# Fitting a minibinder to a stress-response barrel protein

A proline sits at the start of a short helix on a stress-response A/B barrel domain-containing protein from Clostridia, offering its rigid, nonpolar ring to a partner. That protein is our target, and the binder is a helical miniprotein of 85 residues.

The target sequence: MVRHIIFWTFSDKVNDSNRKEVLKMMSDSVKNLVGKIPGLIKAEIGENFADSDCDFVFYAEFERMENIPAFQVHPLHIAHKERSAPYVKTRFVADYVSE

The starting binder: QLLSSERERYKREIEEAFKALDEELFKNYPGISEEDKERAYKYEAETELGENDELFEKAVKILKEAEEKGLSNAETARKLLELLR

In silico complex, binder last:
């Protein structure tokens, strides 16, 4: 199984008053992709509760490595990026194979 | 430095590359209008790459190398996606 993980930080447009709403919007947005983008098995947003440099995580599972570039170019994924863009700042990406 | 007209031309080349890869992988599957597809490709070219000068310079280099090597638009898009990882 192929895993695609992105550790994100929030932009300065996210604060205590809107954080929960932003996370819900992003979570609903990525979950909606499952079953619509070929090879995407699971997609979720998780808020980081550790004391670290990351605010939230995008976690996805794919059937095959080739599904990642397909996901990246897929219009539904790009629409998700467009709607999330105001609220994110930095990212670190890891792709790996695990059983 | 790129002229404004050159920058707009490269944005259109980036759009065509992403469109070519999506069509290769998905073969016009149902559920997404052509308007939504075009909006998505335009967002990638104009915003994700086009509003970041460092990334855009790297994208232009990829486009020029792809042309020199005779790469297809879909293969060019695969290289451009490395900038967005």
């Amino acid at each position: 199984m192929v895993r695609h993980i992105i550790f994100w930080t929030f932009s300065d447009k996210v604060n205590d008053s809107n954080r929960k709403e932003v996370l819900k919007m992003m979570s609903d947005s990525v979950k909606n992709l499952v079953g619509k983008i070929p090879g995407l098995i699971k997609a979720e947003i998780g808020e980081n509760f550790a004391d670290s440099d990351c605010d939230f995580v995008f976690y996805a599972e794919f059937e095959r490595m080739e599904n990642i570039p397909a996901f990246q170019v897929h219009p539904l994924h790009i629409a998700h990026k467009e709607r999330s863009a105001p609220y994110v700042k930095t990212r670190f990406v890891a792709d790996y194979v695990s059983e | 430095q790129l002229l404004s007209s050159e920058r707009e031309r490269y944005k259109r080349e980036i759009e065509e590359a992403f469109k070519a890869l999506d069509e290769e992988l998905f073969k016009n599957y149902p559920g997404i209008s052509e308007e939504d597809k075009e909006r998505a490709y335009k967002y990638e070219a104009e915003t994700e790459l086009g509003e970041n000068d460092e990334l855009f310079e790297k994208a232009v280099k990829i486009l020029k190398e792809a042309e020199e090597k005779g790469l297809s638009n879909a293969e060019t898009a695969r290289k451009l996606l490395e900038l967005l990882r």

The proline is the target's Pro75. The binder's first two helices and their connecting loop gather around it and the nearby Val73 and Ile78, while the binder's tail reaches the target's Arg91 and Asp95. Every structure and binding effect here, however plausible, is computed rather than measured. Each variant is made from, and compared with, the best design so far, called the parent.

## Helix 4 and the two helices around Pro75

Is the L84F variant a stronger or weaker binder than the parent, our starting design? Weaker, by prediction. In the parent, Leu84 at the end of helix 4 makes a backbone hydrogen bond to the target's Arg91. With phenylalanine, the binder cannot be placed reliably. The larger ring may disturb the local fit, though a backbone bond alone does not explain a side-chain preference.

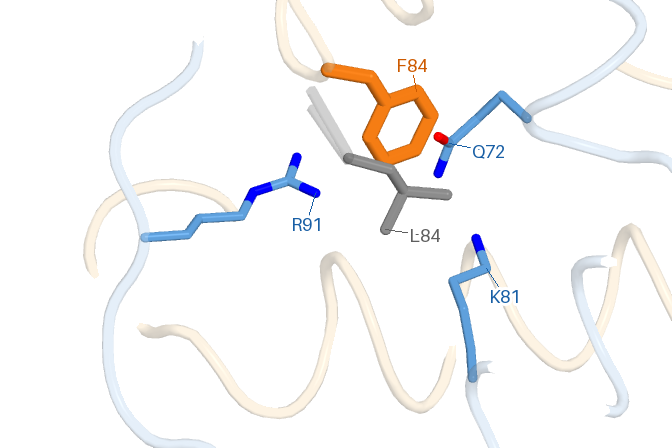
L84F beside the target's Gln72, Lys81 and Arg91, with the old side chain gray, the new one orange and target residues blue. These views use one predicted model apiece and draw its polar contacts as dashes; the text follows the consensus of the predictions, so the two can differ.

Suppose someone swaps in L25Y, R39I and R78N. Is that an upgrade for binding? No, a predicted downgrade. The parent's Leu25, in helix 1, rests against the target's Ala70, and its Arg39, in helix 2, forms a salt bridge with the target's Glu82. Its Arg78, in helix 4, has no lasting contact. Isoleucine cannot keep that bridge, but the variant's position is uncertain and no single mutation can be blamed.

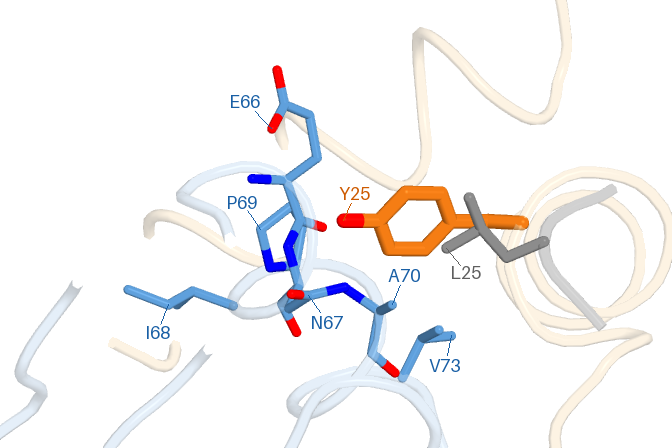
L25Y, overlaid on the parent's pose, near the target's Pro69, Ala70 and Val73.

Relative to the parent, is Y43H a tighter or a looser binder? Looser, as modelled. Tyr43 in helix 2 lies against the target's Ile78 and Glu82. The variant has no clear binding arrangement, perhaps because the smaller, more polar histidine covers that surface less well.

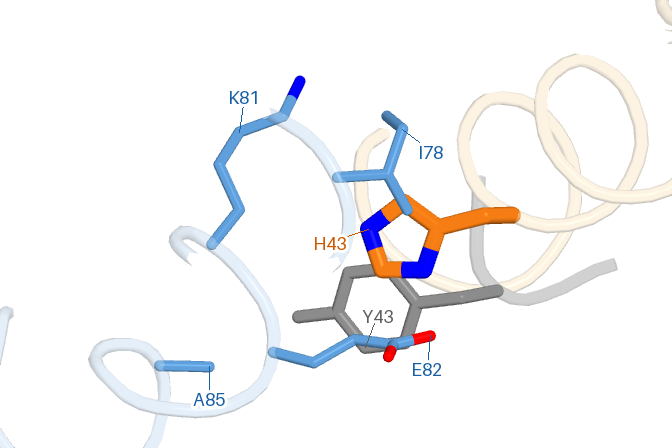
Y43H with the target's Ile78, Lys81, Glu82 and Ala85.

Does combining L25V, Y43D and L84Q give a stronger or weaker binder? A weaker one is predicted. The original residues meet the target at Ala70, at Ile78 and Glu82, and at Arg91, respectively, while the new contacts are unresolved. Valine shortens a nonpolar side chain and aspartate could repel the target's Glu82, so several costs may add up.

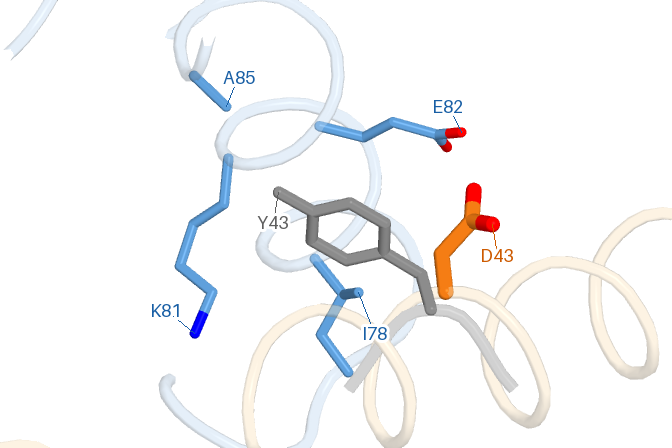
Y43D, overlaid on the parent's pose, with the target's Ile78, Lys81, Glu82 and Ala85.

## Along the target's Pro75 and Ile78

Would swapping in D36H be an upgrade? No, it is computed to be a downgrade. Asp36 in helix 2 makes no consistent contact in the parent, yet the histidine variant finds no dependable seat on the target. The contacts do not explain this result.

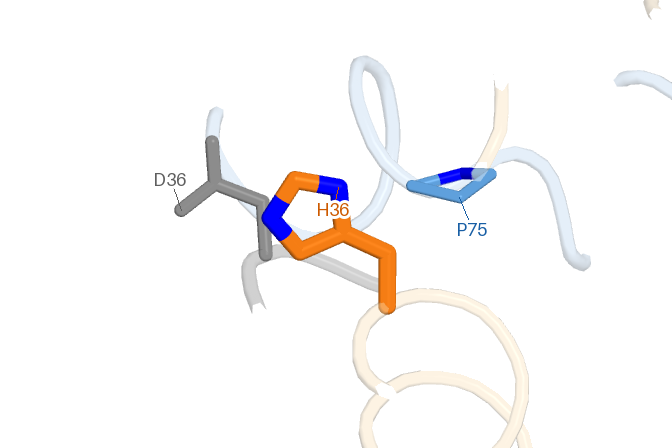
D36H near the target's Pro75.

Is a variant carrying F26Y, R39K and L84Q tighter or looser than the parent? Looser, the prediction says. Phe26 in helix 1 nestles among the target's Pro38, Ala70 and His74, where an added hydroxyl might be hard to accommodate. The other mutations alter the residues bonded to the target's Glu82 and Arg91. Without a trustworthy structure or separate tests, their shares remain unknown.

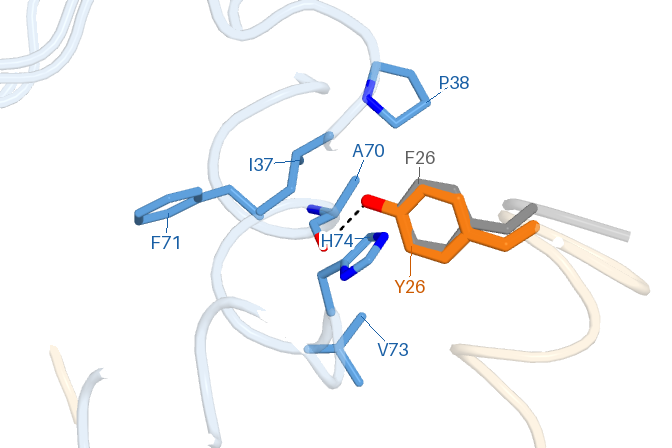
F26Y among the target's Pro38, Ala70, Val73 and His74.

Is A40P a stronger or weaker binder than the parent? It is expected to be weaker. Ala40 in helix 2 sits against the target's Pro75 and Ile78, and the variant has no well-defined placement. Proline lacks the backbone hydrogen that a helix needs, so it plausibly distorts this stretch.

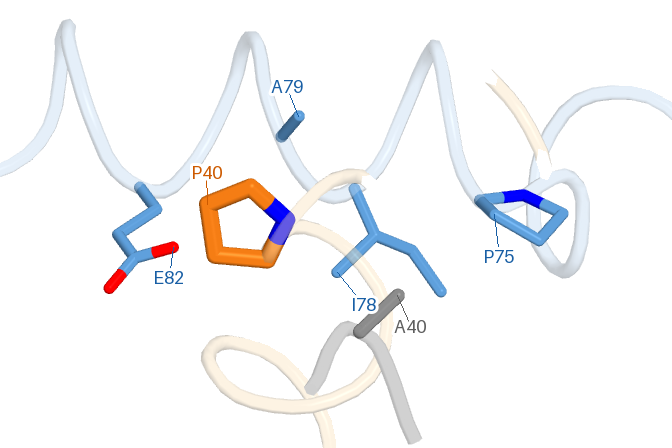
A40P, overlaid on the parent's pose, with the target's Pro75, Ile78, Ala79 and Glu82.

Suppose F26P, A40N and Y41S go in together. Is that an upgrade? No, a modelled downgrade. The parent's Phe26 touches the target's Pro38, Ala70 and His74, while its Ala40 and Tyr41 both meet Pro75. Where the variant sits is unclear. Removing aromatic rings, putting proline in helix 1 and adding a polar group at position 40 could each hurt.

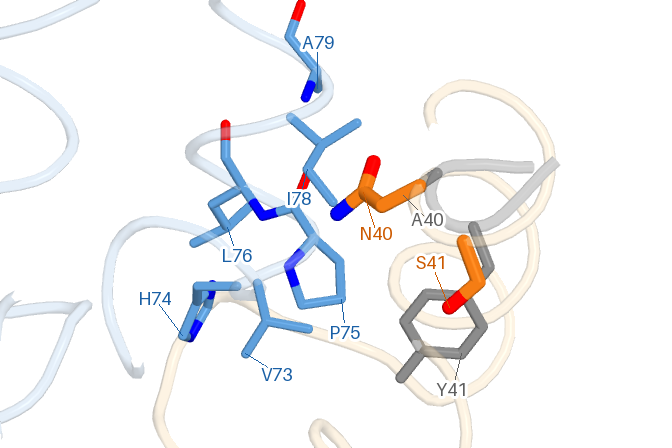
A40N and Y41S, overlaid on the parent's pose, near the target's Val73, His74, Pro75 and Ile78.

Does A40L bind more tightly or more loosely than the parent? More loosely, by computation. Leucine is nonpolar and comfortable in helices, yet no convincing fit replaces alanine's contact with the target's Pro75 and Ile78. Taken with the other mutations here, this suggests a space that suits a small residue on an undistorted helix.

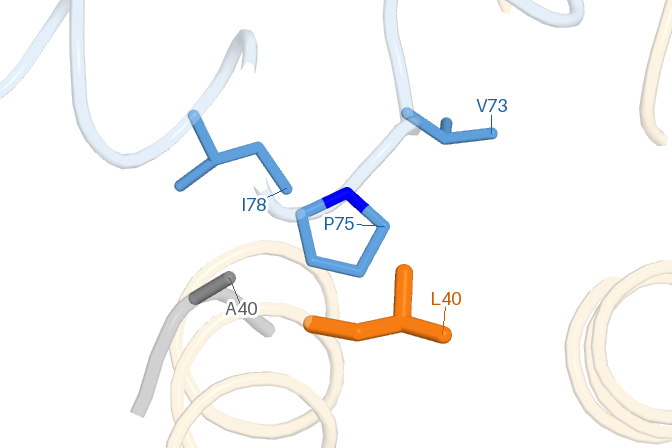
A40L beside the target's Val73, Pro75 and Ile78.

## Around the target's Val73

Is the variant with L21Y, F26N and Y43N stronger or weaker? Its predicted binding is weaker. Leu21 in helix 1 touches the target's Val73 in the parent, while the binder's Phe26 and Tyr43 cover the patches around His74 and Ile78. The new contacts cannot be trusted, but trading both rings for small amides probably sacrifices nonpolar packing.

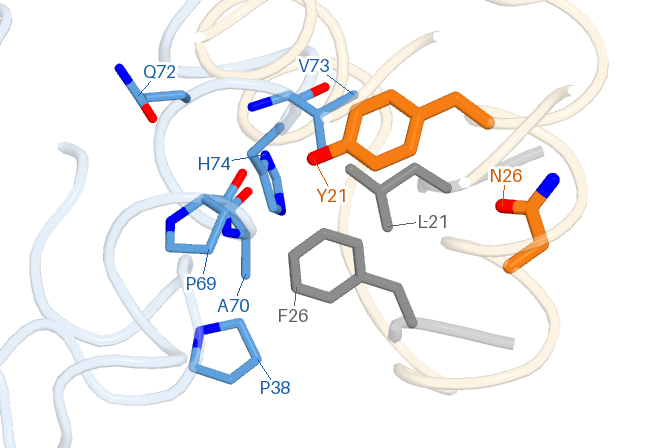
F26N and L21Y, overlaid on the parent's pose, with the target's Pro38, Ala70, Val73 and His74.

Would Y41H, L81A and L83Y together be an upgrade? No, the prediction is a downgrade. The binder's Tyr41 leans on the target's Pro75, and its Leu81, in helix 4, on Pro69 and Gln72. Its Leu83 has no regular partner. Shrinking the contacting side chains may leave gaps, although the variant's binding geometry is too uncertain to confirm it.

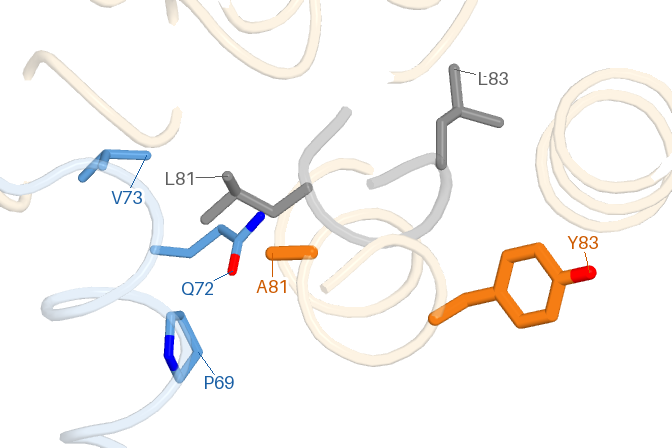
L81A and L83Y near the target's Pro69, Gln72 and Val73.

Relative to the parent, is D22Q a tighter or a looser binder? Far tighter, as predicted, and it becomes the new parent. Asp22 in helix 1 rests against the target's Val73 and Pro75. Gln22 gives up Pro75, stays against Val73 and adds a hydrogen bond to that valine's backbone. Glutamine reaches farther and can donate a hydrogen bond, which charged aspartate cannot, and this likely underlies the gain.

The neighbouring contacts shift too. The binder's Phe26 moves from the target's Pro38 to Val73, its Tyr29 picks up Pro38, and its Ile32 gains His74. Its Phe18 and Leu21 both let go of Val73.

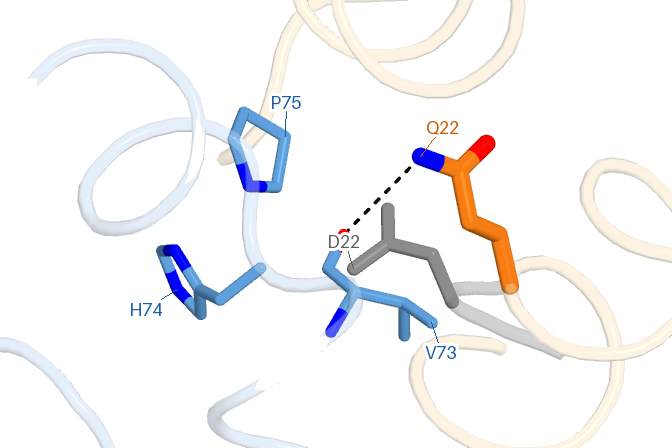
D22Q with the target's Val73, His74 and Pro75.

## The contact face of helix 2

Does adding I14M, K37M and K61E make a stronger or weaker binder? Stronger, as modelled, and all three are carried forward with D22Q. Lys37 in helix 2 only grazes the target's Pro75, whereas Met37 settles against it. Binder positions 14 and 61, in helices 1 and 3, make no sustained contact before or after. Nonpolar methionine on the proline ring is the most visible explanation, but it is not tested alone.

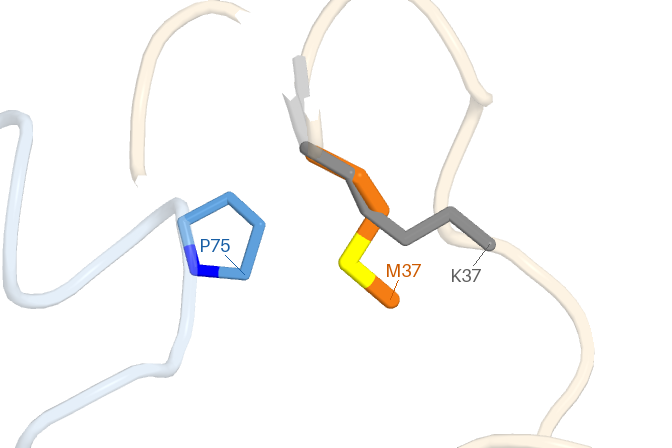
K37M beside the target's Pro75.

Suppose someone now swaps in E44L. Is that an upgrade? Yes, a predicted upgrade, and it joins the parent. Both Glu44 and Leu44, in helix 2, touch the target's Val73 and Ile78. Since the partners stay the same, the benefit probably comes from chemistry: leucine matches these greasy side chains and avoids the cost of partly shielding a charge from water.

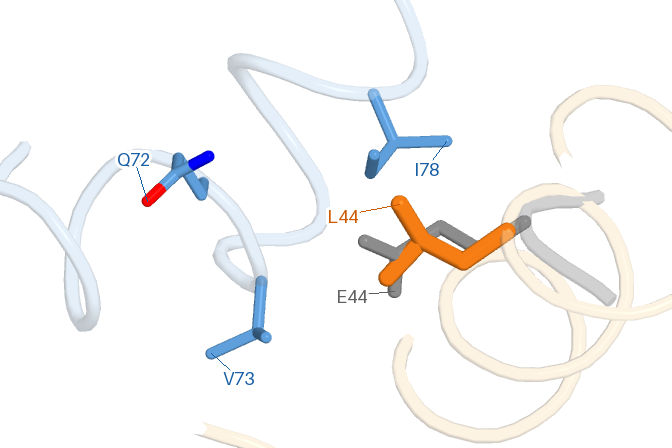
E44L with the target's Gln72, Val73 and Ile78.

## The connecting loop and helix 4

Is G31D tighter or looser than this parent? Neither; its computed affinity is about the same, and the parent keeps glycine. Position 31 lies in the loop between the binder's first two helices, where neither residue holds a contact with the target.

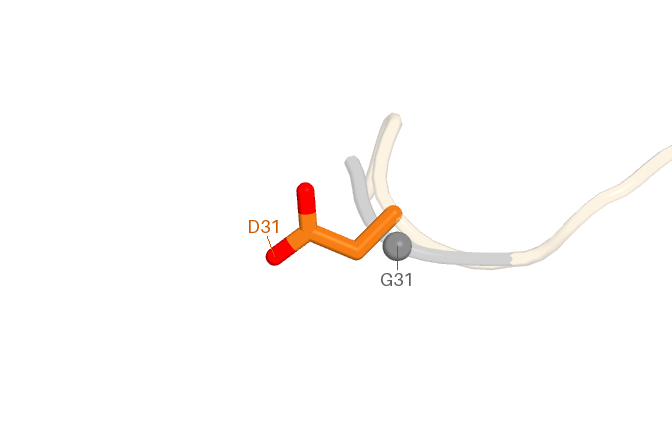
G31D, with no target residue close enough to be drawn.

Is R78K a stronger or weaker binder? Neither; it is predicted to be on par with the parent and is not kept. The mutation preserves a positive charge on helix 4, and neither side chain steadily engages the target, which fits the lack of effect.

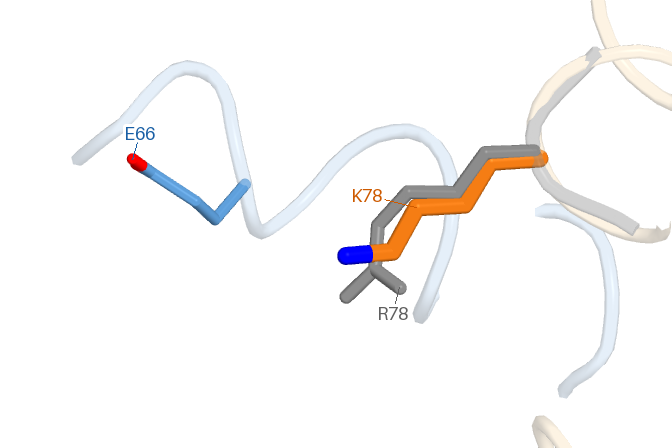
R78K near the target's Glu66.

Would swapping in L84K be an upgrade? No, a large predicted downgrade, so leucine stays. Leu84's backbone hydrogen bond to the target's Arg91 gives way to one between Lys84 and the target's Lys81. The binder's Glu48 also loses its packing against that lysine, and its Leu81 loses a backbone hydrogen bond to the target's Gln72. A new positive charge near the target's Lys81 and Arg91 may push the end of helix 4 out of place.

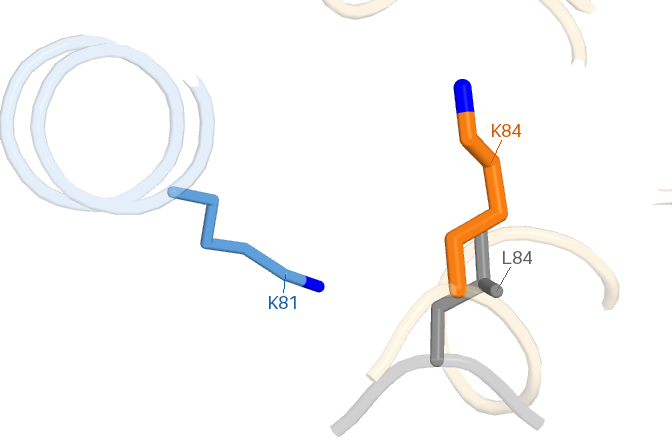
L84K beside the target's Lys81, with the parent overlaid on the variant's pose.

## What this target wants from a binder

The best design carries I14M, D22Q, K37M, E44L and K61E. It is predicted to bind far better than the starting design, and its interface is modelled with confidence.

Its sequence: QLLSSERERYKREMEEAFKALQEELFKNYPGISEEDMERAYKYLAETELGENDELFEKAVEILKEAEEKGLSNAETARKLLELLR

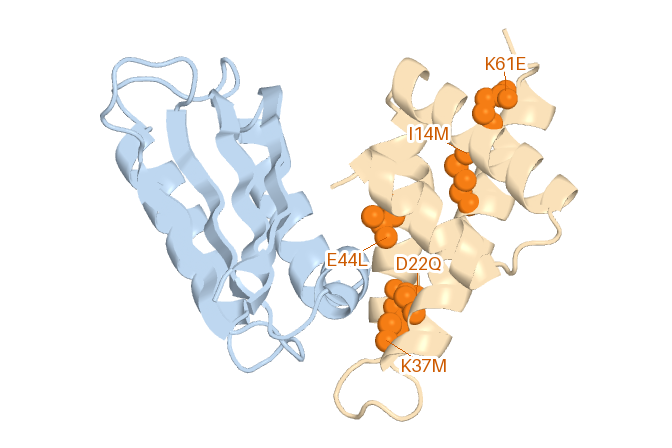
The whole final complex, with the target pale blue, the binder pale orange and side chains that differ from the start as orange spheres.

The predictions favor nonpolar cover over the target's Val73, Pro75 and Ile78, together with a well-placed hydrogen bond. The clearest evidence is for glutamine at binder position 22, reaching the backbone of Val73, and leucine at 44, lying against Val73 and Ile78. Methionine at 37 appears to suit Pro75, though it arrives with other mutations.

They also favor keeping the binder's small Ala40 and aromatic Tyr43. Its Leu25, Phe26 and Leu81 supply further nonpolar packing, but are changed only in combinations. Around this core, charges pair up: the binder's Arg39, Glu48 and Arg85 meet the target's Glu82, Lys81 and Asp95, respectively. At binder position 84, leucine is preferred, with its backbone bond to the target's Arg91.

The choices to avoid in the binder, on these predictions, are proline or extra bulk at 40, smaller polar residues at 43, histidine at 36, and phenylalanine or lysine at 84.